# Reading a Nanobody Interface, One Swap at a Time

Our target is the asymmetrical Bis(5'-nucleosyl)-tetraphosphatase from the DPANN group, an enzyme that cleaves dinucleotides such as Ap4A. The binder is a nanobody. Every structure I describe is a prediction, and so is every verdict on binding; nothing here was measured.

Target sequence: MIHEKSCGIVVYRAAGEQRLYLLLHYEEGHWDFTKGHVEKNESESQTALREAQEETGLEDLELRSNFHEHLEYKYVRNNQKCHKDVFFFIGKTKTENIQLSDEHIGYLWLPYAKARERLTFENAKEILDKADQFLSNKRK

Starting nanobody: QVQLVESGGGLVQPRGSLRLSCAASGFTFRTYVMSWYRQAPGKEREMVSTIITGGGNTNYSDSVKGRFTISRDNAKNTVYLHMNSLKPEDTAVYYCNAFDGKTNPWGQGTQVTVSS

Predicted structure:
Amino acid sequence: MIHEKSCGIVVYRAAGEQRLYLLLHYEEGHWDFTKGHVEKNESESQTALREAQEETGLEDLELRSNFHEHLEYKYVRNNQKCHKDVFFFIGKTKTENIQLSDEHIGYLWLPYAKARERLTFENAKEILDKADQFLSNKRK
Amino acid sequence: QVQLVESGGGLVQPRGSLRLSCAASGFTFRTYVMSWYRQAPGKEREMVSTIITGGGNTNYSDSVKGRFTISRDNAKNTVYLHMNSLKPEDTAVYYCNAFDGKTNPWGQGTQVTVSS
Repeated sequence: MIHEKSCGIVVYRAAGEQRLYLLLHYEEGHWDFTKGHVEKNESESQTALREAQEETGLEDLELRSNFHEHLEYKYVRNNQKCHKDVFFFIGKTKTENIQLSDEHIGYLWLPYAKARERLTFENAKEILDKADQFLSNKRK
Repeated sequence: QVQLVESGGGLVQPRGSLRLSCAASGFTFRTYVMSWYRQAPGKEREMVSTIITGGGNTNYSDSVKGRFTISRDNAKNTVYLHMNSLKPEDTAVYYCNAFDGKTNPWGQGTQVTVSS
């Protein structure tokens, strides 16, 4: 079993009174958030920011406090079993224009309901649900 | 001009405490993850602790968990490392680091020496 750890960011921006989420279209065909593998001597937040800058060109991300969510899944690649853990932060940007890396073929800014529908994997939809709930929470 | 200036290092007895400060200027502090790294003689620089841009989520290396606390004050553009229960193994130059996904400035470092 190969163990992999990745970190990513649920990226959002304000568009008037609406909140829009960034979804990336991966060359493999699926829609997901920005994320990538943790490198040696790197924290989760450093990984998340590095991968986001590499994949989207964003340099103005402000990571929000008190959101840190985890998903995990197993898959087979090159006849090897893999176990992947992915940790997510939420980040706000003021930047609309995305400069994609070669690993991505498109992107969309979508409100919550449309973003949820567009995401390919159920566990990513669950992360989005938690992120939207967190950002919509107006507790005292 | 981008600057990170560490202070608060010094000589301390075992089980003592120190508070390191890192004053930042020349960049938008609130969009940077702030970190402390350290380098002991003959060793590679290693991560000690990180704190995200909003200040809520922190990370610690196993060797310092429960003893060190990182915090930041975005109004003062300053990050702190509160070091408690210090051990001779904590002796190192401590470096402040900032990262926003693209730029990666470093401070000049401050020496912490824990006497045996």

Residues are counted straight along each chain, so the nanobody numbers don't follow an antibody scheme.

Let's see how the starting design sits. It covers one helix of the target, from Glu44 to Gln53, and the loops on either side. In CDR1, the binder's Arg30 forms a salt bridge with target Glu62, Val33 packs against Ser45 and Leu49, and Ser35 hydrogen-bonds to Gln46. CDR2 runs along the loop from Leu63 to Asn66, largely through hydrogen bonds involving backbone. In CDR3, Phe99 lies over Gln46, Leu49 and Arg50, while Lys102 pairs with Glu59. From the framework, Tyr37, Arg45 and Met47 all reach Asn41.

This design is our first reference. Each candidate changes one or two residues of the current reference, and replaces it only if it is predicted to bind better.

## 1. Thr31→Leu and Gly101→Ala

The first candidate carries two swaps, Thr31→Leu in CDR1 and Gly101→Ala in CDR3. It is much less likely to bind, by the model, so the reference stays. In the reference, Thr31 only grazes target Asp60 and Leu61, and Gly101 lightly meets Leu49, Arg50 and Gln53. With both swaps in place, the model no longer settles on a way to dock the nanobody. Neither swap can be blamed separately, and such light contacts don't explain so large a drop.

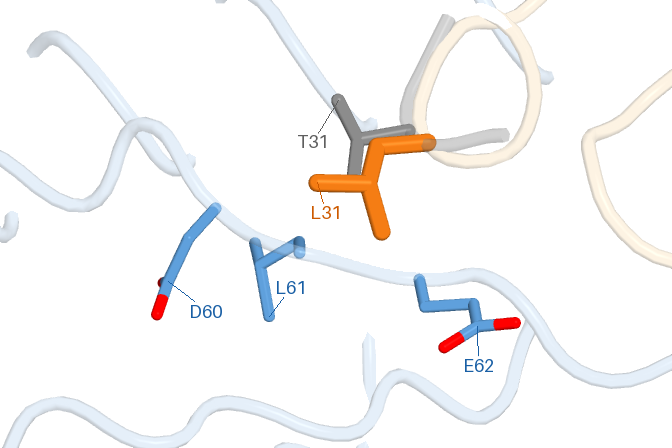
Thr31→Leu beside target Asp60, Leu61 and Glu62, laid onto the earlier design's pose, with the old side chain gray, the new one orange and target residues blue. Here and below, any dashes link polar atoms that lie close in one sampled model; the description keeps to bonds found in a majority of the models.

## 2. Asp100→Asn

Now a single swap in CDR3, Asp100→Asn. This candidate comes out far ahead in the prediction and becomes the new reference. Asp100 had only a slight contact with Leu49 and Glu59 of the target. Asn100 packs against Glu59, and its side chain hydrogen-bonds to that residue's backbone. A likely reason is charge: aspartate puts a negative group beside a negative glutamate, whereas asparagine is neutral and still polar.

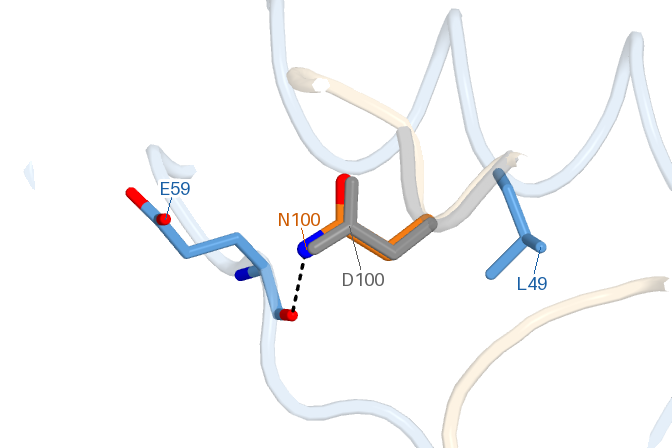
Asp100→Asn, with target Leu49 and Glu59.

## 3. Val33→Pro and Ser35→Phe

Here are two swaps in CDR1, Val33→Pro and Ser35→Phe. The prediction puts this candidate far behind, and the reference is unchanged. Val33 had been packing on target Leu49, and Ser35 had been hydrogen-bonding to Gln46. The variant has no docking the model trusts, so both contacts go. One plausible factor is that phenylalanine is much bulkier than serine and its side chain cannot hydrogen-bond in the same way, but the pair was tried together and the blame can't be divided.

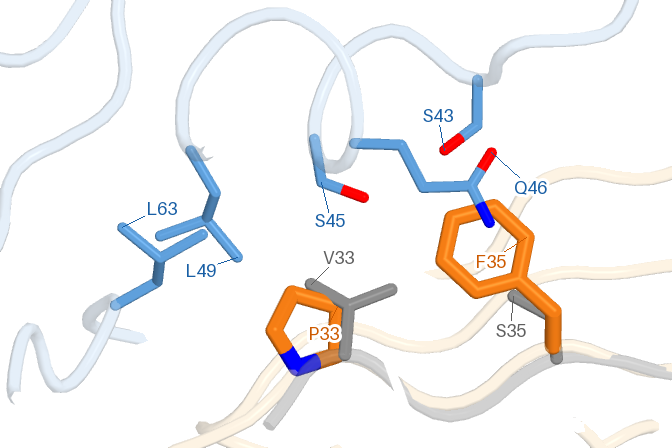
Val33→Pro and Ser35→Phe near target Ser43, Ser45, Gln46, Leu49 and Leu63, laid onto the earlier design's pose.

## 4. Thr31→Ser and Gly101→Ala

Position 31 returns, this time as Thr31→Ser, again with Gly101→Ala. The candidate is a much poorer predicted binder, and we keep the reference. Thr31 now packs on target Asp60, while Gly101 still makes only light contact with Leu49, Arg50 and Gln53. Once more the model finds no dependable placement. Gly101→Ala is common to both failures at this pair of positions, which makes it a suspect, but it has not yet been seen alone.

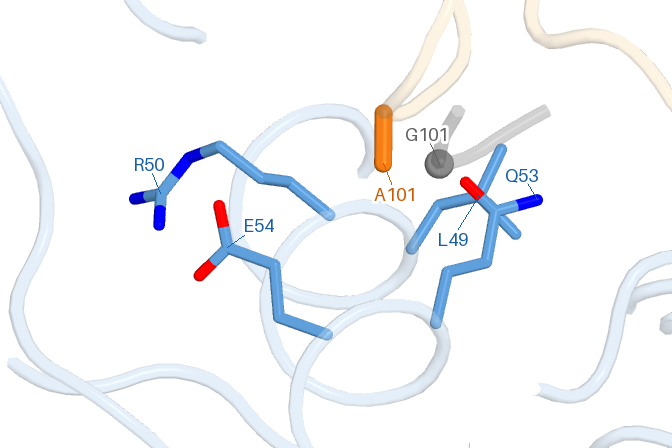
Gly101→Ala, with target Leu49, Arg50, Gln53 and Glu54.

## 5. Thr31→Ile

What about position 31 by itself? The swap is Thr31→Ile, and the candidate is more likely to bind, by the model. It becomes the reference. The contact list hardly moves: threonine packed on target Asp60, and isoleucine does the same. Isoleucine is the more hydrophobic of the two, which may help at the edge of the interface, but the contacts themselves don't show where the gain comes from.

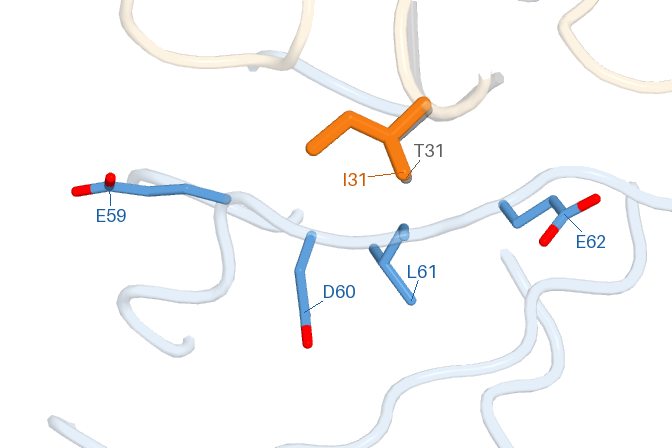
Thr31→Ile, with target Glu59, Asp60, Leu61 and Glu62.

## 6. Asn100→Met

Back to CDR3 for Asn100→Met. This one is predicted to bind much worse, so the reference holds. Asn100 was using its side chain to hydrogen-bond to the backbone of target Glu59. Methionine is similar in length or longer, but it is nonpolar and a poor substitute for that bond. The model can't place this variant with any confidence, which fits the idea that position 100 needs a polar group.

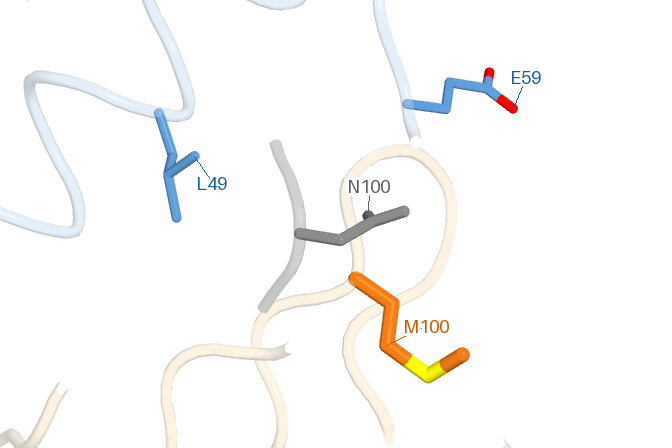
Asn100→Met, with target Leu49 and Glu59.

## 7. Gly56→Tyr and Asn59→Tyr

Two tyrosines enter CDR2 together, Gly56→Tyr and Asn59→Tyr. The result is roughly level with the reference, which therefore stays. Gly56 gave a backbone hydrogen bond to target Ser65; Tyr56 packs on Ser65 instead. Asn59 had brushed Ser43 and Glu44, and Tyr59 keeps no lasting contact. Elsewhere, the binder's Met47 picks up packing on Glu42. Gains and losses may simply offset each other here.

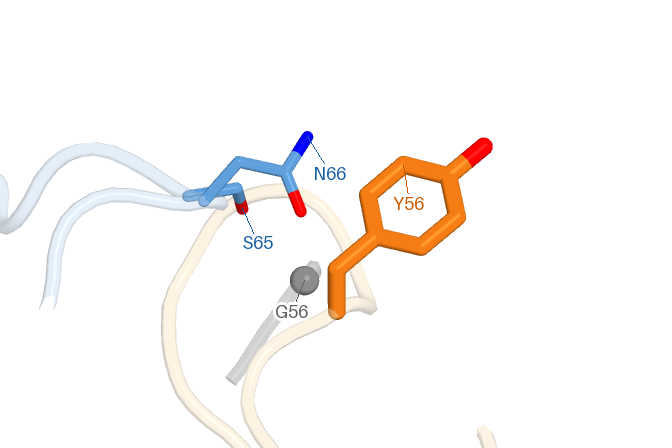
Gly56→Tyr, with target Ser65 and Asn66.

## 8. Phe99→Met

Next, Phe99→Met in CDR3. The candidate falls far behind in the prediction, and the reference is kept. Phe99 packs across three residues of the target helix: Gln46, Leu49 and Arg50. With methionine there, no convincing docked arrangement remains. Both side chains are hydrophobic, so greasiness alone is evidently not enough; the flat aromatic ring probably matters.

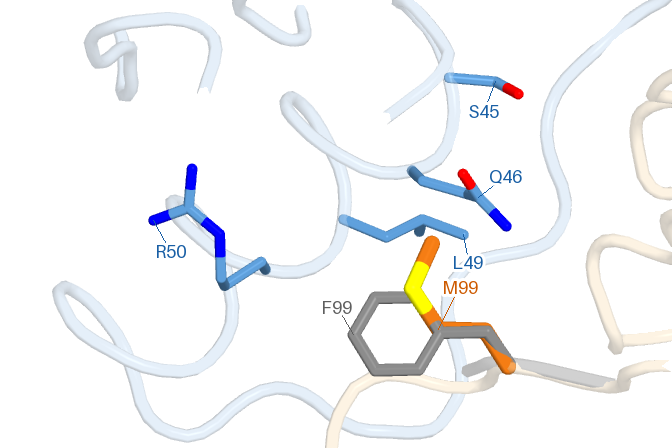
Phe99→Met beside target Ser45, Gln46, Leu49 and Arg50, laid onto the earlier design's pose.

## 9. Ser35→Thr and Gly55→Asp

This candidate combines Ser35→Thr in CDR1 with Gly55→Asp in CDR2. By the model it is much less likely to bind, and the reference remains. That may surprise you, because Thr35 keeps the hydrogen bond to target Gln46, and Asp55 gains packing on Arg64 and Ser65 plus hydrogen bonds to Ser65. Ile31 and Ile52 gain packing too. But Thr53 loses its packing on Glu62, Asn57 its hydrogen bond to the backbone of Asn66, and Lys102 its salt bridge with Glu59. The new local contacts may cost more than they bring.

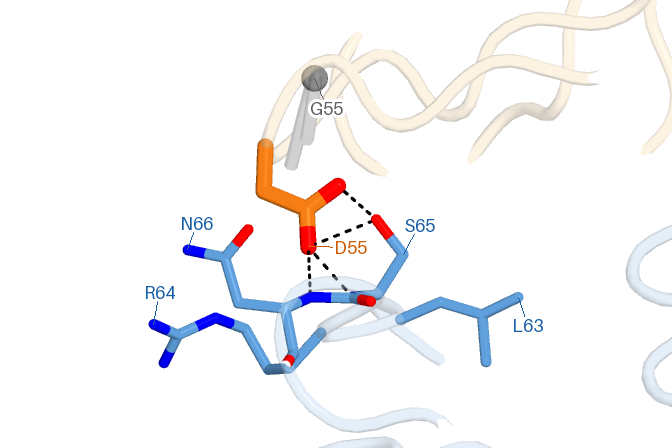
Gly55→Asp, with target Leu63, Arg64, Ser65 and Asn66.

## 10. Asn97→His

One swap at the start of CDR3, Asn97→His. It comes out far behind, and the reference stands. Asn97 made only a light contact with target Gln46, and His97 does much the same. The one listed loss is remote: Thr53 no longer packs on Glu62. That seems too little to account for a drop of this size, so the contacts leave it unexplained.

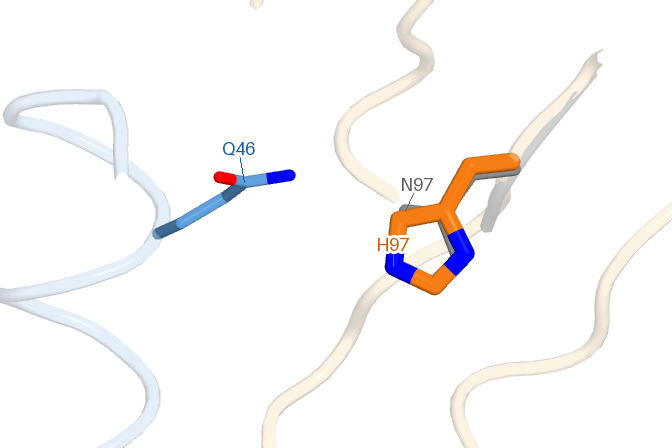
Asn97→His, with target Gln46.

## 11. Gly101→Arg

Here position 101 changes alone, Gly101→Arg. The candidate is a far poorer predicted binder, and the reference doesn't move. Gly101 sits lightly against target Leu49, Arg50 and Gln53. Arginine replaces the smallest residue with one of the largest, and the model loses its grip on how the two proteins fit together. Crowding is the natural inference.

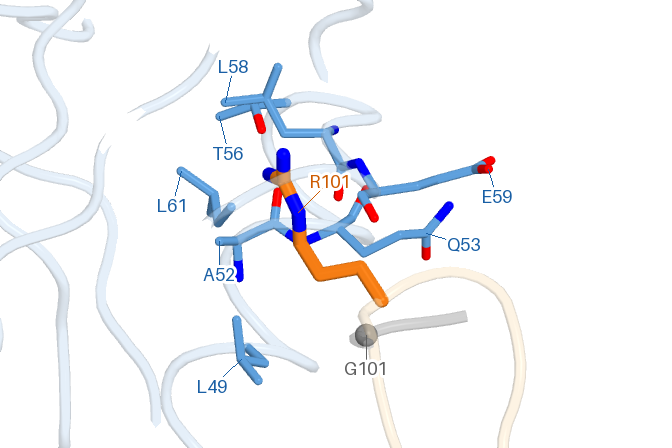
Gly101→Arg beside target Leu49, Ala52, Gln53, Thr56, Leu58, Glu59 and Leu61, laid onto the earlier design's pose.

## 12. Gly55→Glu and Asn100→Arg

Now Gly55→Glu joins Asn100→Arg. The pair is predicted to bind much worse, so we retain the reference. Glu55 touches target Ser65 as lightly as glycine did. Arg100 keeps the side-chain hydrogen bond to the backbone of Glu59 and packs on that residue as well. Lys102 gains a backbone hydrogen bond to Gln53 but loses packing on Glu59. On paper that looks nearly even; the contacts don't explain the fall, and the two swaps can't be separated.

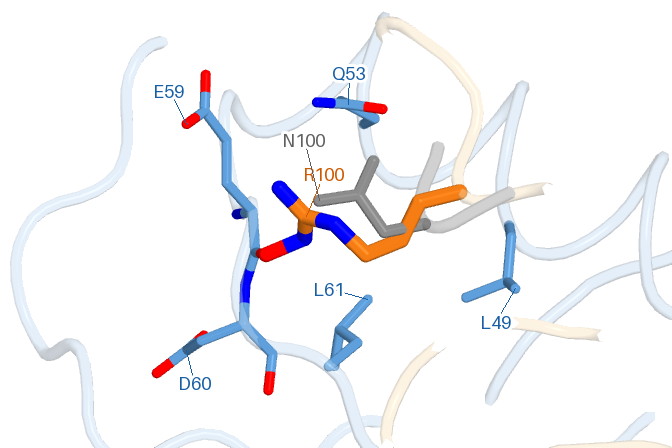
Asn100→Arg, with target Leu49, Gln53, Glu59, Asp60 and Leu61.

## 13. Lys102→His

At the end of CDR3 comes Lys102→His. This candidate is less likely to bind, by the model, and the reference is kept. Lys102 packs on target Gln53 and Glu59 and forms a salt bridge with Glu59. His102 preserves the packing but offers a hydrogen bond in place of the salt bridge. Histidine is often uncharged near neutral pH, so a weaker attraction to glutamate is a reasonable explanation.

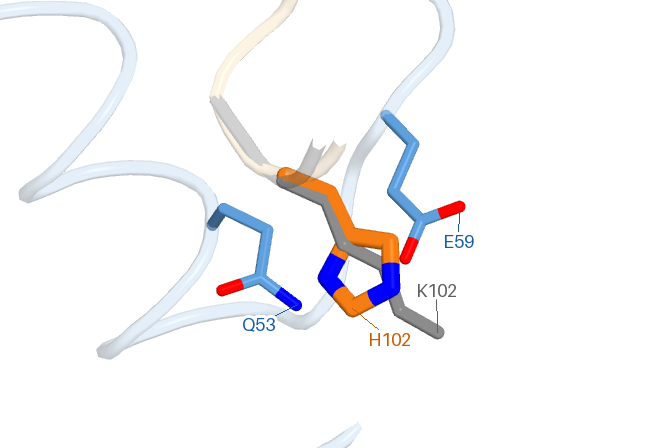
Lys102→His, with target Gln53 and Glu59.

## 14. Gly55→Asp

We met this swap in company; here is Gly55→Asp alone. It is predicted to bind worse, though not by the wide margin seen when Ser35→Thr came with it. The reference is unchanged. Asp55 again packs on and hydrogen-bonds to target Ser65, while Asn57 loses its hydrogen bond to the backbone of Asn66 and Thr53 its packing on Glu62. The likely reading is that Asp55 wins its own contacts at its neighbors' expense.

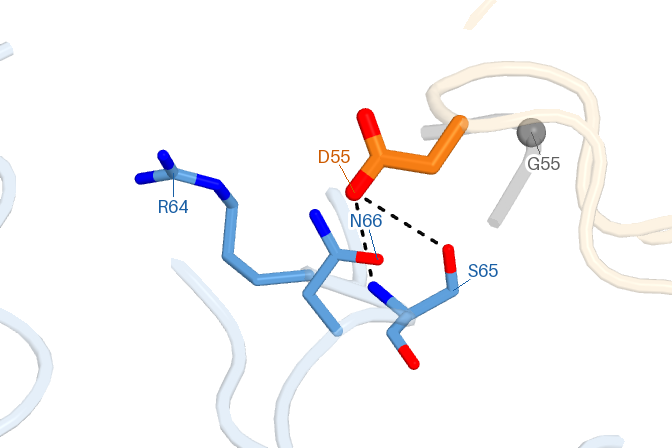
Gly55→Asp, with target Arg64, Ser65 and Asn66.

## 15. Ser35→Thr and Asn100→Arg

Two familiar swaps now meet, Ser35→Thr and Asn100→Arg. The candidate lands far behind the reference, which stays. Thr35 still hydrogen-bonds to target Gln46, and Arg100 still reaches the backbone of Glu59 and packs there. What disappears is packing by Ile31 on Asp60 and by Thr53 on Glu62. Those losses may contribute, but they don't tell us which swap is responsible.

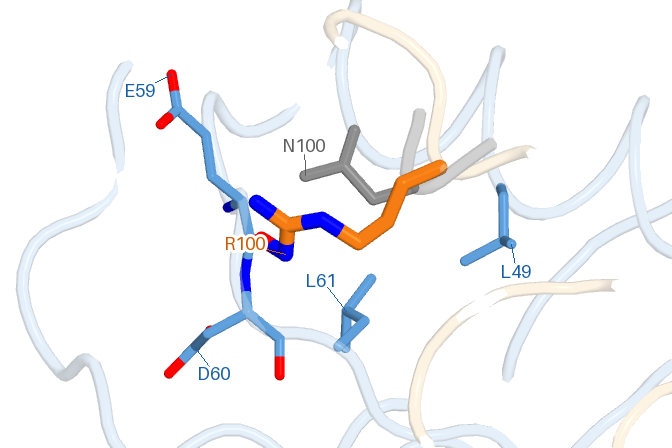
Asn100→Arg, with target Leu49, Glu59, Asp60 and Leu61.

## 16. Thr53→Trp and Asn59→Asp

Both swaps are in CDR2: Thr53→Trp and Asn59→Asp. This candidate is a better predicted binder and takes over as the reference. Trp53 keeps the packing on target Glu62 but gives up threonine's hydrogen bond to the backbone of Leu63. Asp59 packs on Ser43 and hydrogen-bonds to the backbone of Glu44, despite sitting near that residue's like charge. Ile31 also gains packing on Leu61, and Met47 on Asn41. The added contacts plausibly outweigh the lost bond, but the credit belongs to the pair.

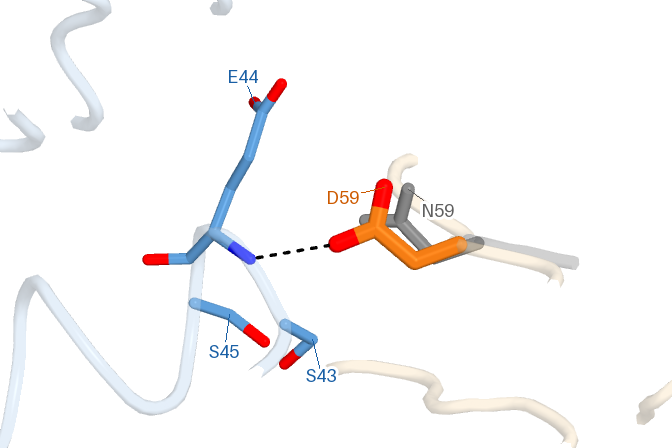
Asn59→Asp, with target Ser43, Glu44 and Ser45.

## The best design

That last candidate is the overall best. It differs from the start by Thr31→Ile, Thr53→Trp, Asn59→Asp and Asp100→Asn, and is predicted to bind far better.

Final nanobody: QVQLVESGGGLVQPRGSLRLSCAASGFTFRIYVMSWYRQAPGKEREMVSTIIWGGGNTDYSDSVKGRFTISRDNAKNTVYLHMNSLKPEDTAVYYCNAFNGKTNPWGQGTQVTVSS

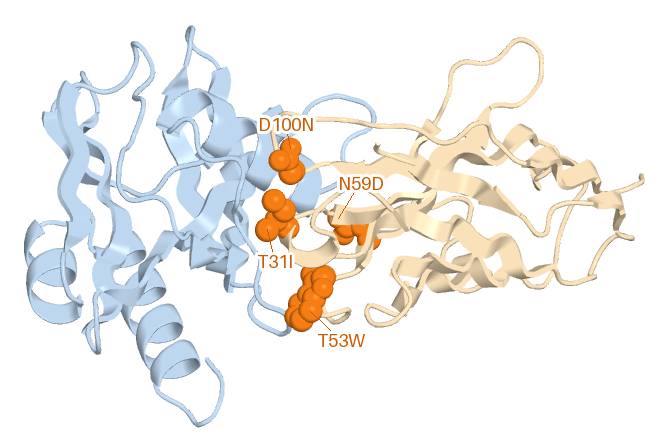
The whole final complex, target pale blue and binder pale orange, with side chains that differ from the start as orange spheres.

## What this target wants from a binder

The predictions favor a CDR3 that fits the target helix closely. Position 99 wants an aromatic ring over Gln46, Leu49 and Arg50; methionine is not enough. Position 100 favors a neutral polar side chain that can reach the backbone of Glu59. Aspartate and methionine both do far worse, and arginine fails in two pairs despite keeping that bond. Position 101 favors glycine: arginine fails alone, alanine only in pairs. Position 102 favors lysine, whose positive charge answers Glu59. Asn97 is best left alone, for reasons the contacts don't reveal.

In CDR1, isoleucine suits position 31; leucine and serine were seen only beside Gly101→Ala, so they remain unjudged. Serine looks safest at 35, since threonine appears only in failing pairs and makes the Gly55→Asp result worse.

In CDR2, keep glycine at 55, because even an aspartate that gains contacts is predicted to cost binding. Tryptophan at 53 with aspartate at 59 is favored as a pair. Arg30, facing Glu62, and Tyr37, facing Asn41 and Gln46, were never varied, so their importance is only inferred.

The broad lesson is to match the acidic patch around Glu59 and Glu62 with positive or neutral polar groups, avoid bulk where CDR3 meets the helix, and judge a new contact by what its neighbors lose.